User: The target is a response regulator transcription factor from Ferruginibacter, and the binder is a 123-residue nanobody.

Target: MYNILIVEDEVELSHLYVRLFSLCRYRIKVVSAGKDIHAVITDYQPDVILLDIYLRGEDGRDICKEIKQIHQNIPIILVSTANQLKQMADACGADDYIEKPFDIYNIMNKVARWGKGCEKLKLDSAK

Starting design: QVQLVESGGGLVQAGGSLRLSCAASESISSFVIFGWFRQAPGPEREFVATIFVSDGFTYYRNSVKGRFTISRDNAKNTVYLQMNNMKPEDTAVYYCAALRFPGGPSGRLYQYWGQGTQVTVSS

This is the structural model for those sequences.
């Protein structure tokens, strides 16, 4: 099972993520804040992190730096409406980035690039 | 062979309304997701709206929330995009897209695409 941690405080987008990644039999955990992020990571053991820059009361870039200090091998993909997202990702040590309102192809492709592809969903239940 | 055919595009004044239709050659219930995308000159194709067939969940680009509504009519094998309070920045070629099976070689979510219909909003 491939574990995706999503740090996102917008409820509607969180529901979309759950639906999208469930098509691929990923395990998904959504948290709305960066507080306790290290405890969450230690317990959940994510294979990839999707991290929104604009969280209520927090900056995802600071969270990204904090995670990379301890968990440098976990890929982090920044998600934001920002126009200069590549520069922001580079500055905080993120491994990749996706613009909002996202191209949902792009988010599935980025997760597949940093982890396992989507093929594992399709077929165990048919037999 | 799956075919998606868009219709309903045209010229509309700012503030006006237009409804796009996407006729599918097979039952809507055989798909997982339908979506609408648009492409203006220059930039890449951008997401507009999606609907999940199983439960009707919808998600919208923020700039169209409250103005556009994606819906479906299973009896007519058609997905709609109702566009209200249109703005000049909505001017684009609009595409319908669909997914039947999740995953694929290139990681592409949408496997089937229509040919597009032009929407032009005059100010």
């Amino acid at each position: 099972m491939y574990n995706i941690l999503i740090v996102e405080d917008e409820v509607e987008l969180s529901h979309l993520y759950v639906r999208l990644f469930s098509l691929c039999r990923y395990r998904i955990k959504v948290v709305s804040a960066g507080k306790d992020i290290h405890a969450v990571i230690t317990d959940y053991q994510p294979d990839v992190i999707l991290l929104d820059i604009y969280l209520r009361g927090e900056d995802g870039r600071d969270i990204c730096k904090e995670i990379k200090q301890i968990h440098q091998n976990i890929p982090i993909i920044l998600v934001s409406t920002a126009n200069q997202l590549k520069q922001m990702a580079d500055a905080c040590g993120a491994d990749d980035y996706i613009e909002k309102p996202f191209d949902i192809y792009n988010i599935m492709n980025k997760v597949a690039r940093w982890g396992k592809g989507c093929e594992k969903l399709k077929l165990d239940s048919a037999k | 062979q799956v075919q998606l055919v868009e219709s309903g595009g045209g010229l509309v004044q700012a503030g006006g309304s237009l409804r796009l239709s996407c006729a599918a050659s097979e039952s809507i219930s055989s798909f997982v997701i339908f979506g609408w995308f648009r492409q203006a000159p220059g930039p890449e194709r951008e997401f507009v709206a999606t609907i999940f067939v199983s439960d009707g969940f919808t998600y919208y680009r923020n700039s169209v929330k409250g103005r556009f509504t994606i819906s479906r009519d299973n009896a007519k094998n058609t997905v709609y995009l109702q566009m209200n309070n249109m703005k000049p920045e909505d001017t684009a070629v609009y595409y319908c897209a669909a997914l039947r099976f999740p995953g694929g070689p290139s990681g592409r979510l949408y496997q089937y695409w229509g040919q597009g219909t032009q929407v032009t909003v005059s100010s």

How does the nanobody sit on the target?

Expert: Its CDR2 loop lies along a target helix. Nanobody Phe52 rests on target Leu16, Arg19 and Leu20, Phe57 on target His15, Leu16 and Arg19, and Tyr59 on target Glu12, Leu13 and Leu16. In the same loop, Asp55 forms a salt bridge with target Arg19.

Val32 of CDR1 meets target Leu23. In CDR3, Pro102 touches target Leu23 and Leu121, while Leu109 and Tyr110 cover target Ile104 and Tyr105. The framework adds Arg61 against target Pro101, Trp113 against target Tyr105, and Lys65 paired with target Glu10 and Glu12.

Residues are numbered sequentially along each chain, without an antibody scheme. All structures and outcomes here are computed predictions, plausible but unconfirmed by measurement.

User: What happens with tyrosine in place of Phe52 and threonine in place of Asp55 in the nanobody?

Expert: These mutations alter the ring on target Leu16, Arg19 and Leu20 and remove the charge paired with that arginine. The modelled interface deteriorates sharply. No reliable placement emerges, so there are no new contacts to read, and this variant alone cannot separate the two effects.

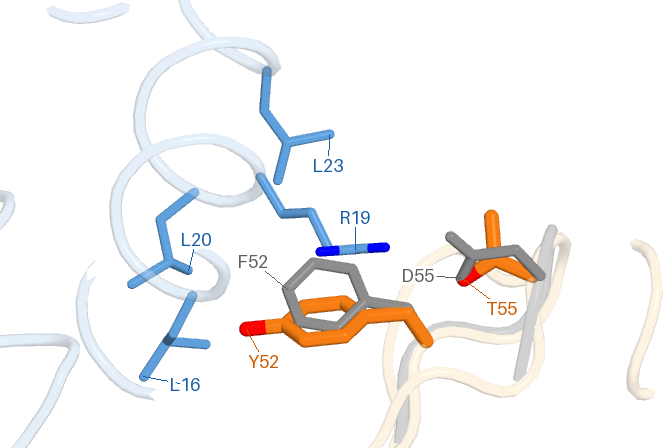
Tyrosine in place of Phe52 and threonine in place of Asp55 are laid onto the earlier pose, with old side chains gray, new ones orange, and target Leu16, Arg19, Leu20 and Leu23 blue. Here and below, any dashes link polar atoms that lie close in one sampled model; the discussion ignores those that don't recur across predictions.

User: And glutamine in place of Phe52, with arginine in place of Thr58?

Expert: Nanobody Phe52 sits among the leucines of the target helix, whereas Thr58 only grazes target Glu12. Again the modelled interface deteriorates severely, leaving the pose uncertain. A polar amide may be a poor partner for leucines, but the added arginine could also be responsible.

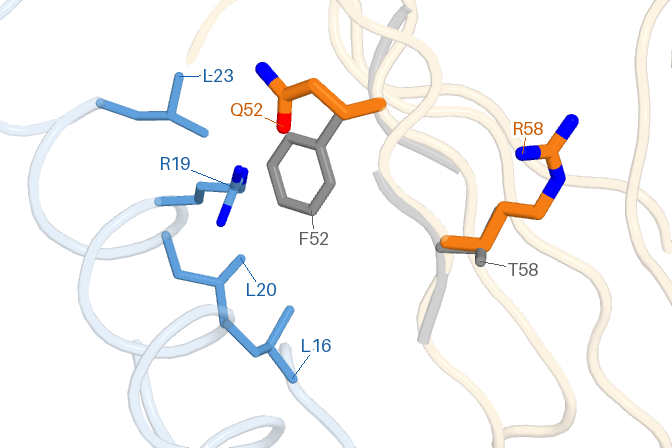
Glutamine in place of Phe52 and arginine in place of Thr58 are overlaid on the earlier pose, with target Leu16, Arg19, Leu20 and Leu23.

User: What about isoleucine in place of Asp55?

Expert: That CDR2 aspartate offers its negative charge to target Arg19. With isoleucine there, the modelled interface deteriorates greatly. The nanobody has no dependable placement, plausibly because a hydrocarbon side chain cannot replace the salt bridge.

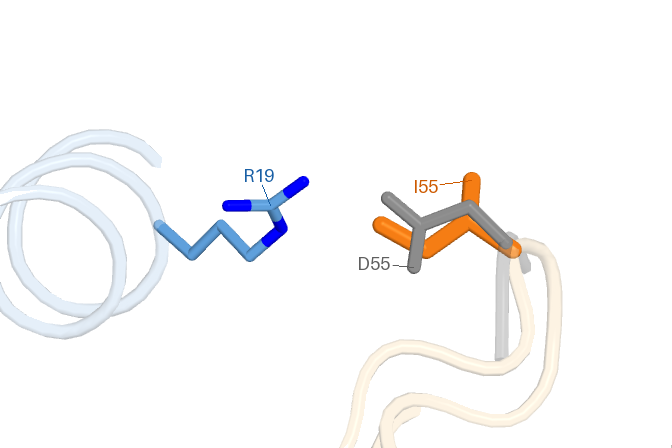
Isoleucine in place of Asp55 is laid onto the earlier pose beside target Arg19.

User: And threonine in place of Asp55, on its own?

Expert: This gives target Arg19 a polar but neutral neighbour instead of its charged partner. The modelled interface deteriorates steeply, and the pose is again unresolved. This mutation is therefore damaging even without Tyr52. Taken with the isoleucine result, it suggests that position 55 needs the charge.

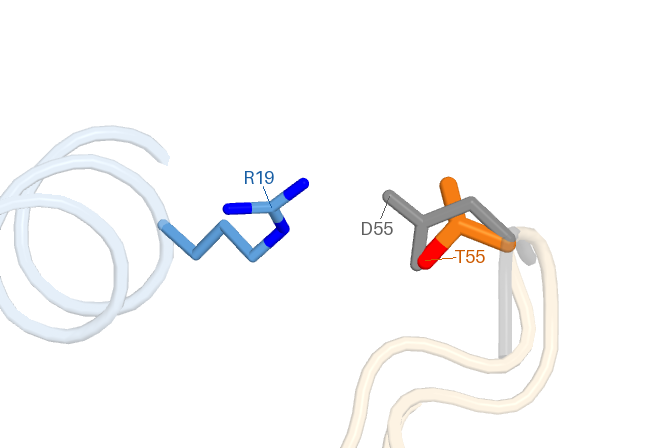
Threonine in place of Asp55 appears on the earlier pose with target Arg19.

User: In CDR3, what does valine in place of Leu109 do?

Expert: The leucine lies against target Ile104 and Tyr105. The modelled interface deteriorates, though less than with the CDR2 variants. Valine may be too short to fill the same space, but without a trustworthy pose that is a guess. The starting sequence remains the working design.

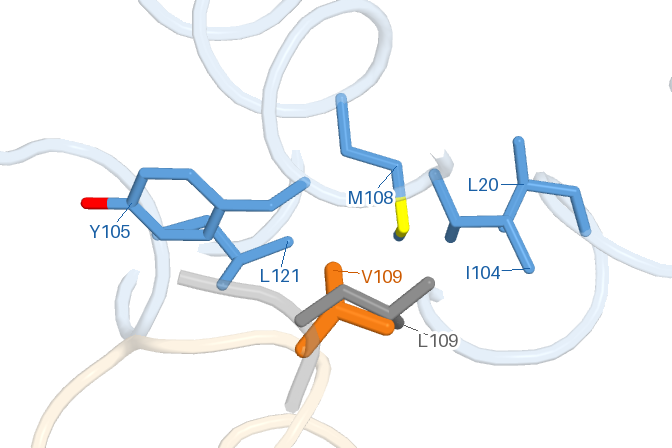
Valine in place of Leu109 is shown with target Leu20, Ile104, Tyr105, Met108 and Leu121.

User: What about valine in place of Tyr110?

Expert: This tyrosine also rests on target Ile104 and Tyr105. The modelled interface improves greatly, and the variant becomes the working design.

The pose shifts, and Val110 itself only brushes target Lys122 and Asp124. Nanobody Leu99 and Gln111 now meet target Tyr105, while nanobody Leu109 leaves that ring and gains target Leu121. The benefit is probably indirect: removing a bulky side chain may let the rest of CDR3 settle more favorably.

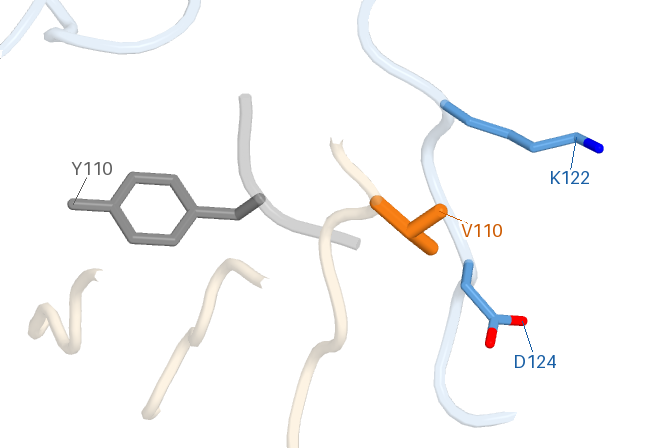
Valine in place of Tyr110 is shown near target Lys122 and Asp124, with the old binder laid onto the new pose.

User: How does tyrosine in place of Gln111 fare?

Expert: In the working design, this glutamine touches target Tyr105, and its backbone hydrogen-bonds to the backbones of target Lys122 and Asp124. The modelled interface is essentially unchanged, so Gln111 stays. The tyrosine contacts target Tyr105 and Leu123 and hydrogen-bonds to the backbone of the former. It seems to trade the earlier bonds for contacts of similar worth.

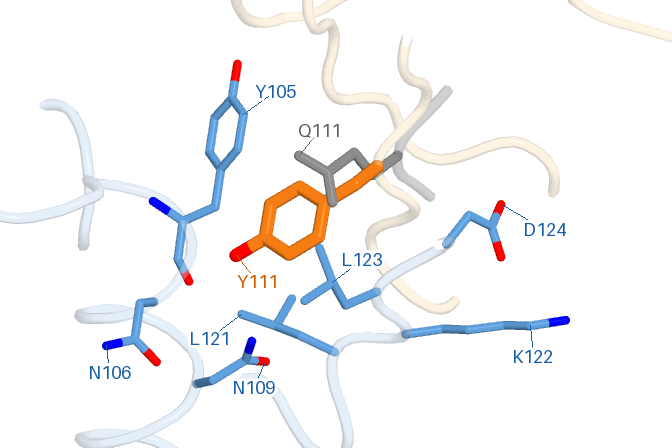
Tyrosine in place of Gln111 is drawn among target residues including Tyr105, Lys122, Leu123 and Asp124.

User: And leucine in place of Phe52?

Expert: The phenyl ring spans target Leu16, Arg19 and Leu20. Replacing it makes the modelled interface deteriorate sharply. Leucine keeps only the contact with target Arg19. Since this mutation comes alone, it suggests that being hydrophobic is not enough here, and that the ring's breadth is needed to reach the target leucines.

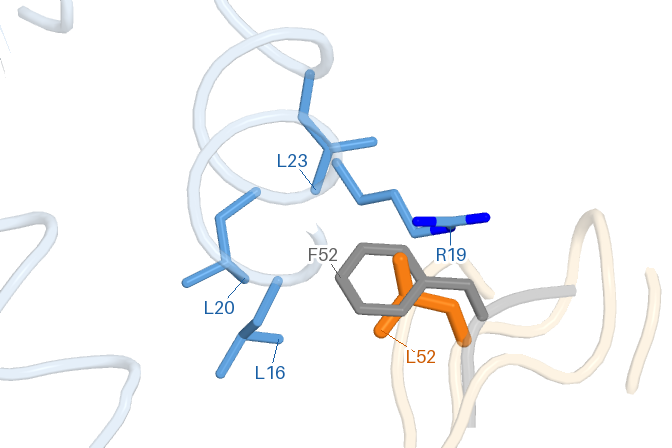
Leucine in place of Phe52 is shown with target Leu16, Arg19, Leu20 and Leu23.

User: What happens with arginine in place of Gln111?

Expert: The glutamine, as before, lies on target Tyr105 and makes backbone bonds to target Lys122 and Asp124. The modelled interface improves, and Arg111 joins Val110 in the working design. The backbone bonds go, but arginine stays against target Tyr105 and forms a salt bridge with target Asp103. That charge pairing, which neither glutamine nor tyrosine can offer, is the likely reason.

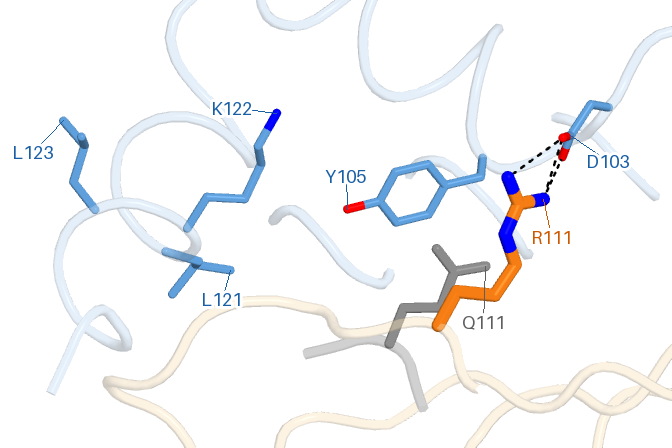
Arginine in place of Gln111 appears with target Asp103, Tyr105, Leu121, Lys122 and Leu123.

User: What about lysine in place of Tyr59?

Expert: This CDR2 ring lies across target Glu12, Leu13 and Leu16. The modelled interface deteriorates heavily, with no credible pose to inspect. Although lysine could in principle pair with the nearby glutamate, a thin, flexible chain probably cannot replace a flat ring over the leucines.

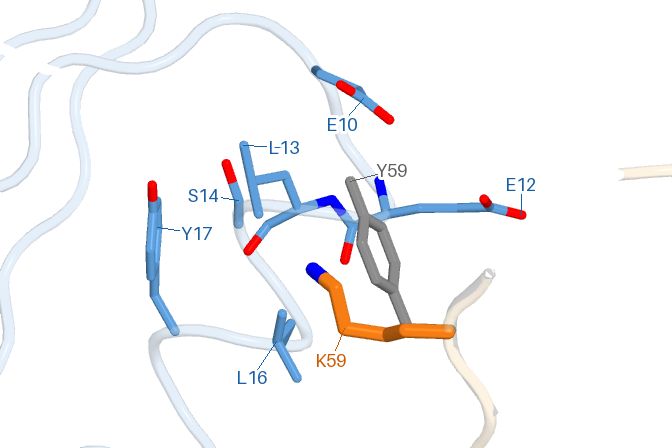
Lysine in place of Tyr59 is laid onto the earlier pose, near target residues including Glu10, Glu12, Leu13 and Leu16.

User: And histidine in place of Thr50, together with aspartate in place of Pro102?

Expert: Nanobody Thr50 only skims target Leu16 and Ile104, and Pro102 by now has no consistent target contact. With this pair the modelled interface improves, so both are carried into the working design.

The pose shifts, His50 settles against target Ile104, and nanobody Phe101 gains target Cys118. Asp102 finds no lasting partner on the target. The larger histidine may fill a gap, but replacing proline could also reshape CDR3, so neither mutation can take the credit alone.

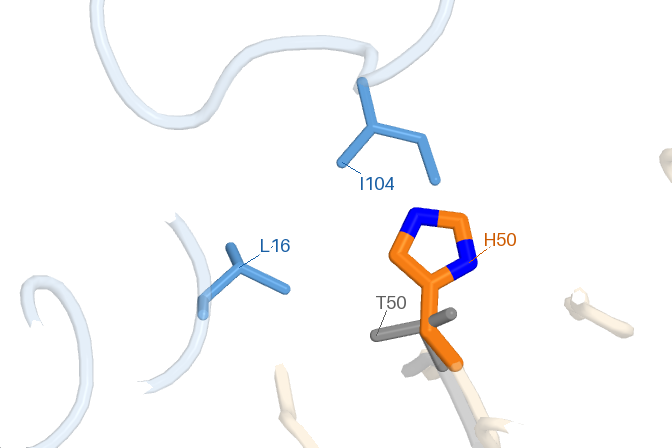
Histidine in place of Thr50 is shown with target Leu16 and Ile104.

User: In CDR1, what does histidine in place of Ile33 do?

Expert: In the working design, this isoleucine touches both target Leu23 and Ile104. The modelled interface deteriorates by a wide margin. Histidine retains only target Ile104, and as the pose moves, nanobody Phe47 gains target Pro101 while nanobody Phe101 loses target Cys118. A flat, polar ring probably fits poorly between these aliphatic side chains.

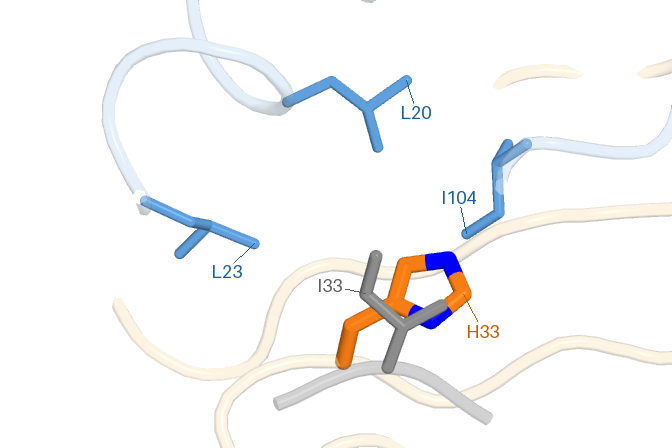
Histidine in place of Ile33 is drawn with target Leu20, Leu23 and Ile104.

User: How about alanine in place of Ile33, with isoleucine in place of Phe52?

Expert: Ile33 links target Leu23 and Ile104, and Phe52 covers target Leu16, Arg19 and Leu20. The modelled interface deteriorates. Ala33 scarcely reaches target Ile104, and Ile52 holds only target Leu16.

Elsewhere, nanobody His50 hydrogen-bonds to the backbone of target Ile104, nanobody Leu99 meets that same residue, and nanobody Leu109 regains target Tyr105. These gains may partly offset the smaller side chains, though the two mutations cannot be weighed separately.

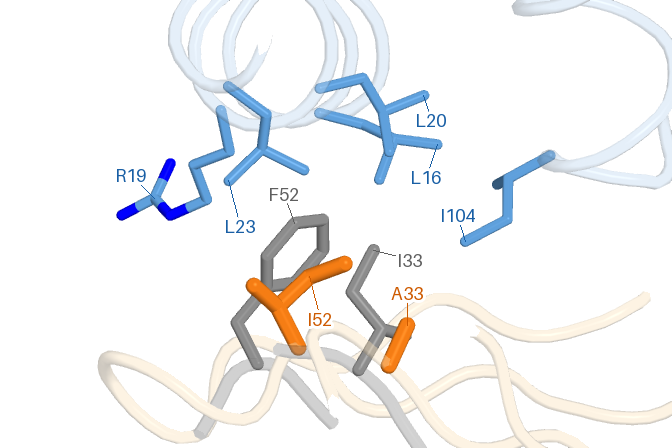
Alanine in place of Ile33 and isoleucine in place of Phe52 appear with target Leu16, Arg19, Leu20, Leu23 and Ile104.

User: What about glutamine in place of Arg111?

Expert: This restores the starting residue where arginine pairs with target Asp103 and leans on target Tyr105. The modelled interface deteriorates sharply. Glutamine keeps target Tyr105 and makes a backbone hydrogen bond with target Asp124, but the salt bridge is gone. In the shifted pose, nanobody Leu109 gains target Leu121, while nanobody Phe101 loses target Cys118 and Lys120. The charge pair may thus help position the whole loop.

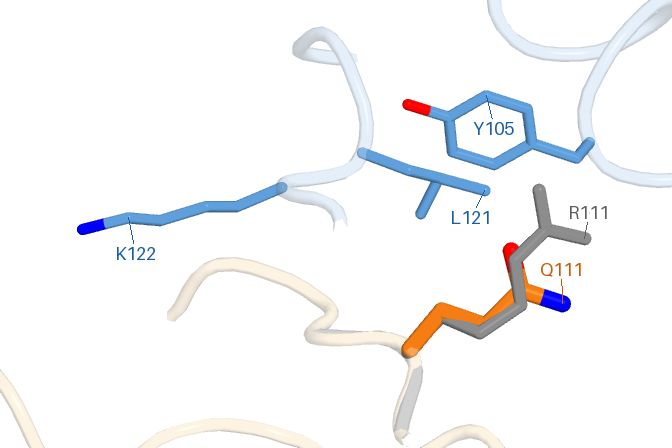
Glutamine in place of Arg111 is shown with target Tyr105, Leu121 and Lys122, the old binder overlaid on the new pose.

User: And isoleucine in place of Phe52, with glycine in place of Asp55?

Expert: Both old residues engage target Arg19, and the ring also covers target Leu16 and Leu20. Here the modelled interface deteriorates greatly. Ile52 touches target Arg19 and Leu23, while Gly55 makes no stable contact. Nanobody Val32 and Phe101 lose target Leu23, although Phe101 gains target Cys24 and nanobody Leu109 gains target Tyr105. Losing the ring and the charge probably both matter, given the single mutations at these positions.

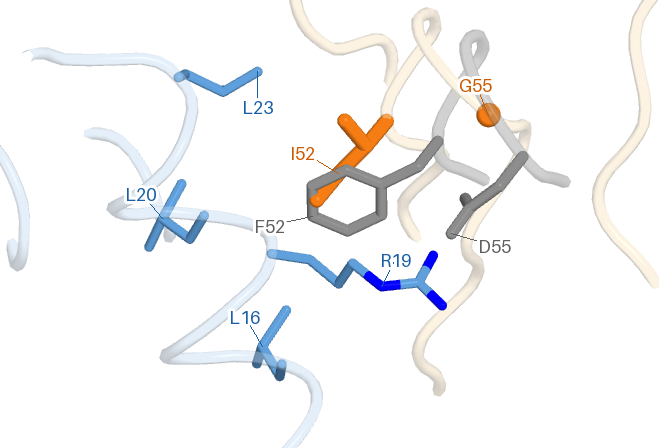
Isoleucine in place of Phe52 and glycine in place of Asp55 are drawn with target Leu16, Arg19, Leu20 and Leu23.

User: Which design comes out best overall?

Expert: The one with histidine in place of Thr50, aspartate in place of Pro102, valine in place of Tyr110 and arginine in place of Gln111. Its modelled interface improves greatly on the start and is predicted with confidence.

Final design: QVQLVESGGGLVQAGGSLRLSCAASESISSFVIFGWFRQAPGPEREFVAHIFVSDGFTYYRNSVKGRFTISRDNAKNTVYLQMNNMKPEDTAVYYCAALRFDGGPSGRLVRYWGQGTQVTVSS

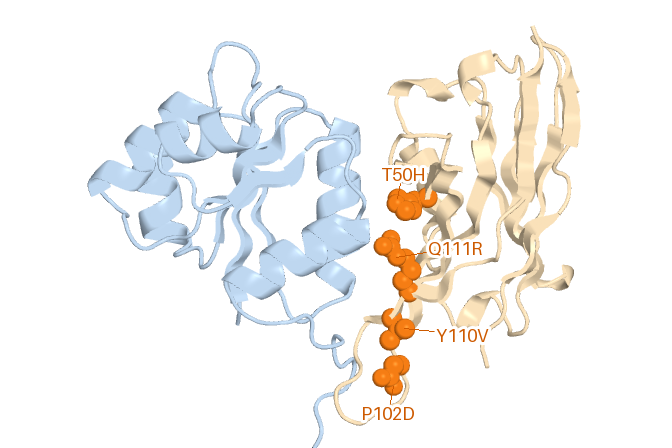
The whole final complex shows the target in pale blue and the nanobody in pale orange, with side chains that differ from the start as orange spheres.

User: So what does this target want from a binder?

Expert: Along the target helix from Glu12 to Leu23, the predictions favor broad aromatic side chains, namely nanobody Phe52 and Tyr59, plus the negative charge of Asp55 facing target Arg19. They also favor aliphatic Ile33 between target Leu23 and Ile104, and long, positive Arg111 reaching target Asp103 alongside target Tyr105.

On the nanobody, valine is preferred to tyrosine at 110, and His50 and Asp102 are supported only as a pair. Its Val32, Phe37, Phe57, Leu99 and Phe101 add contacts, but no variant tests them.

The predictions argue against replacing the binder's rings at 52 or 59 with nonaromatic side chains, neutralizing 55 or 111, putting histidine at 33, or, at least in the starting design, shortening Leu109.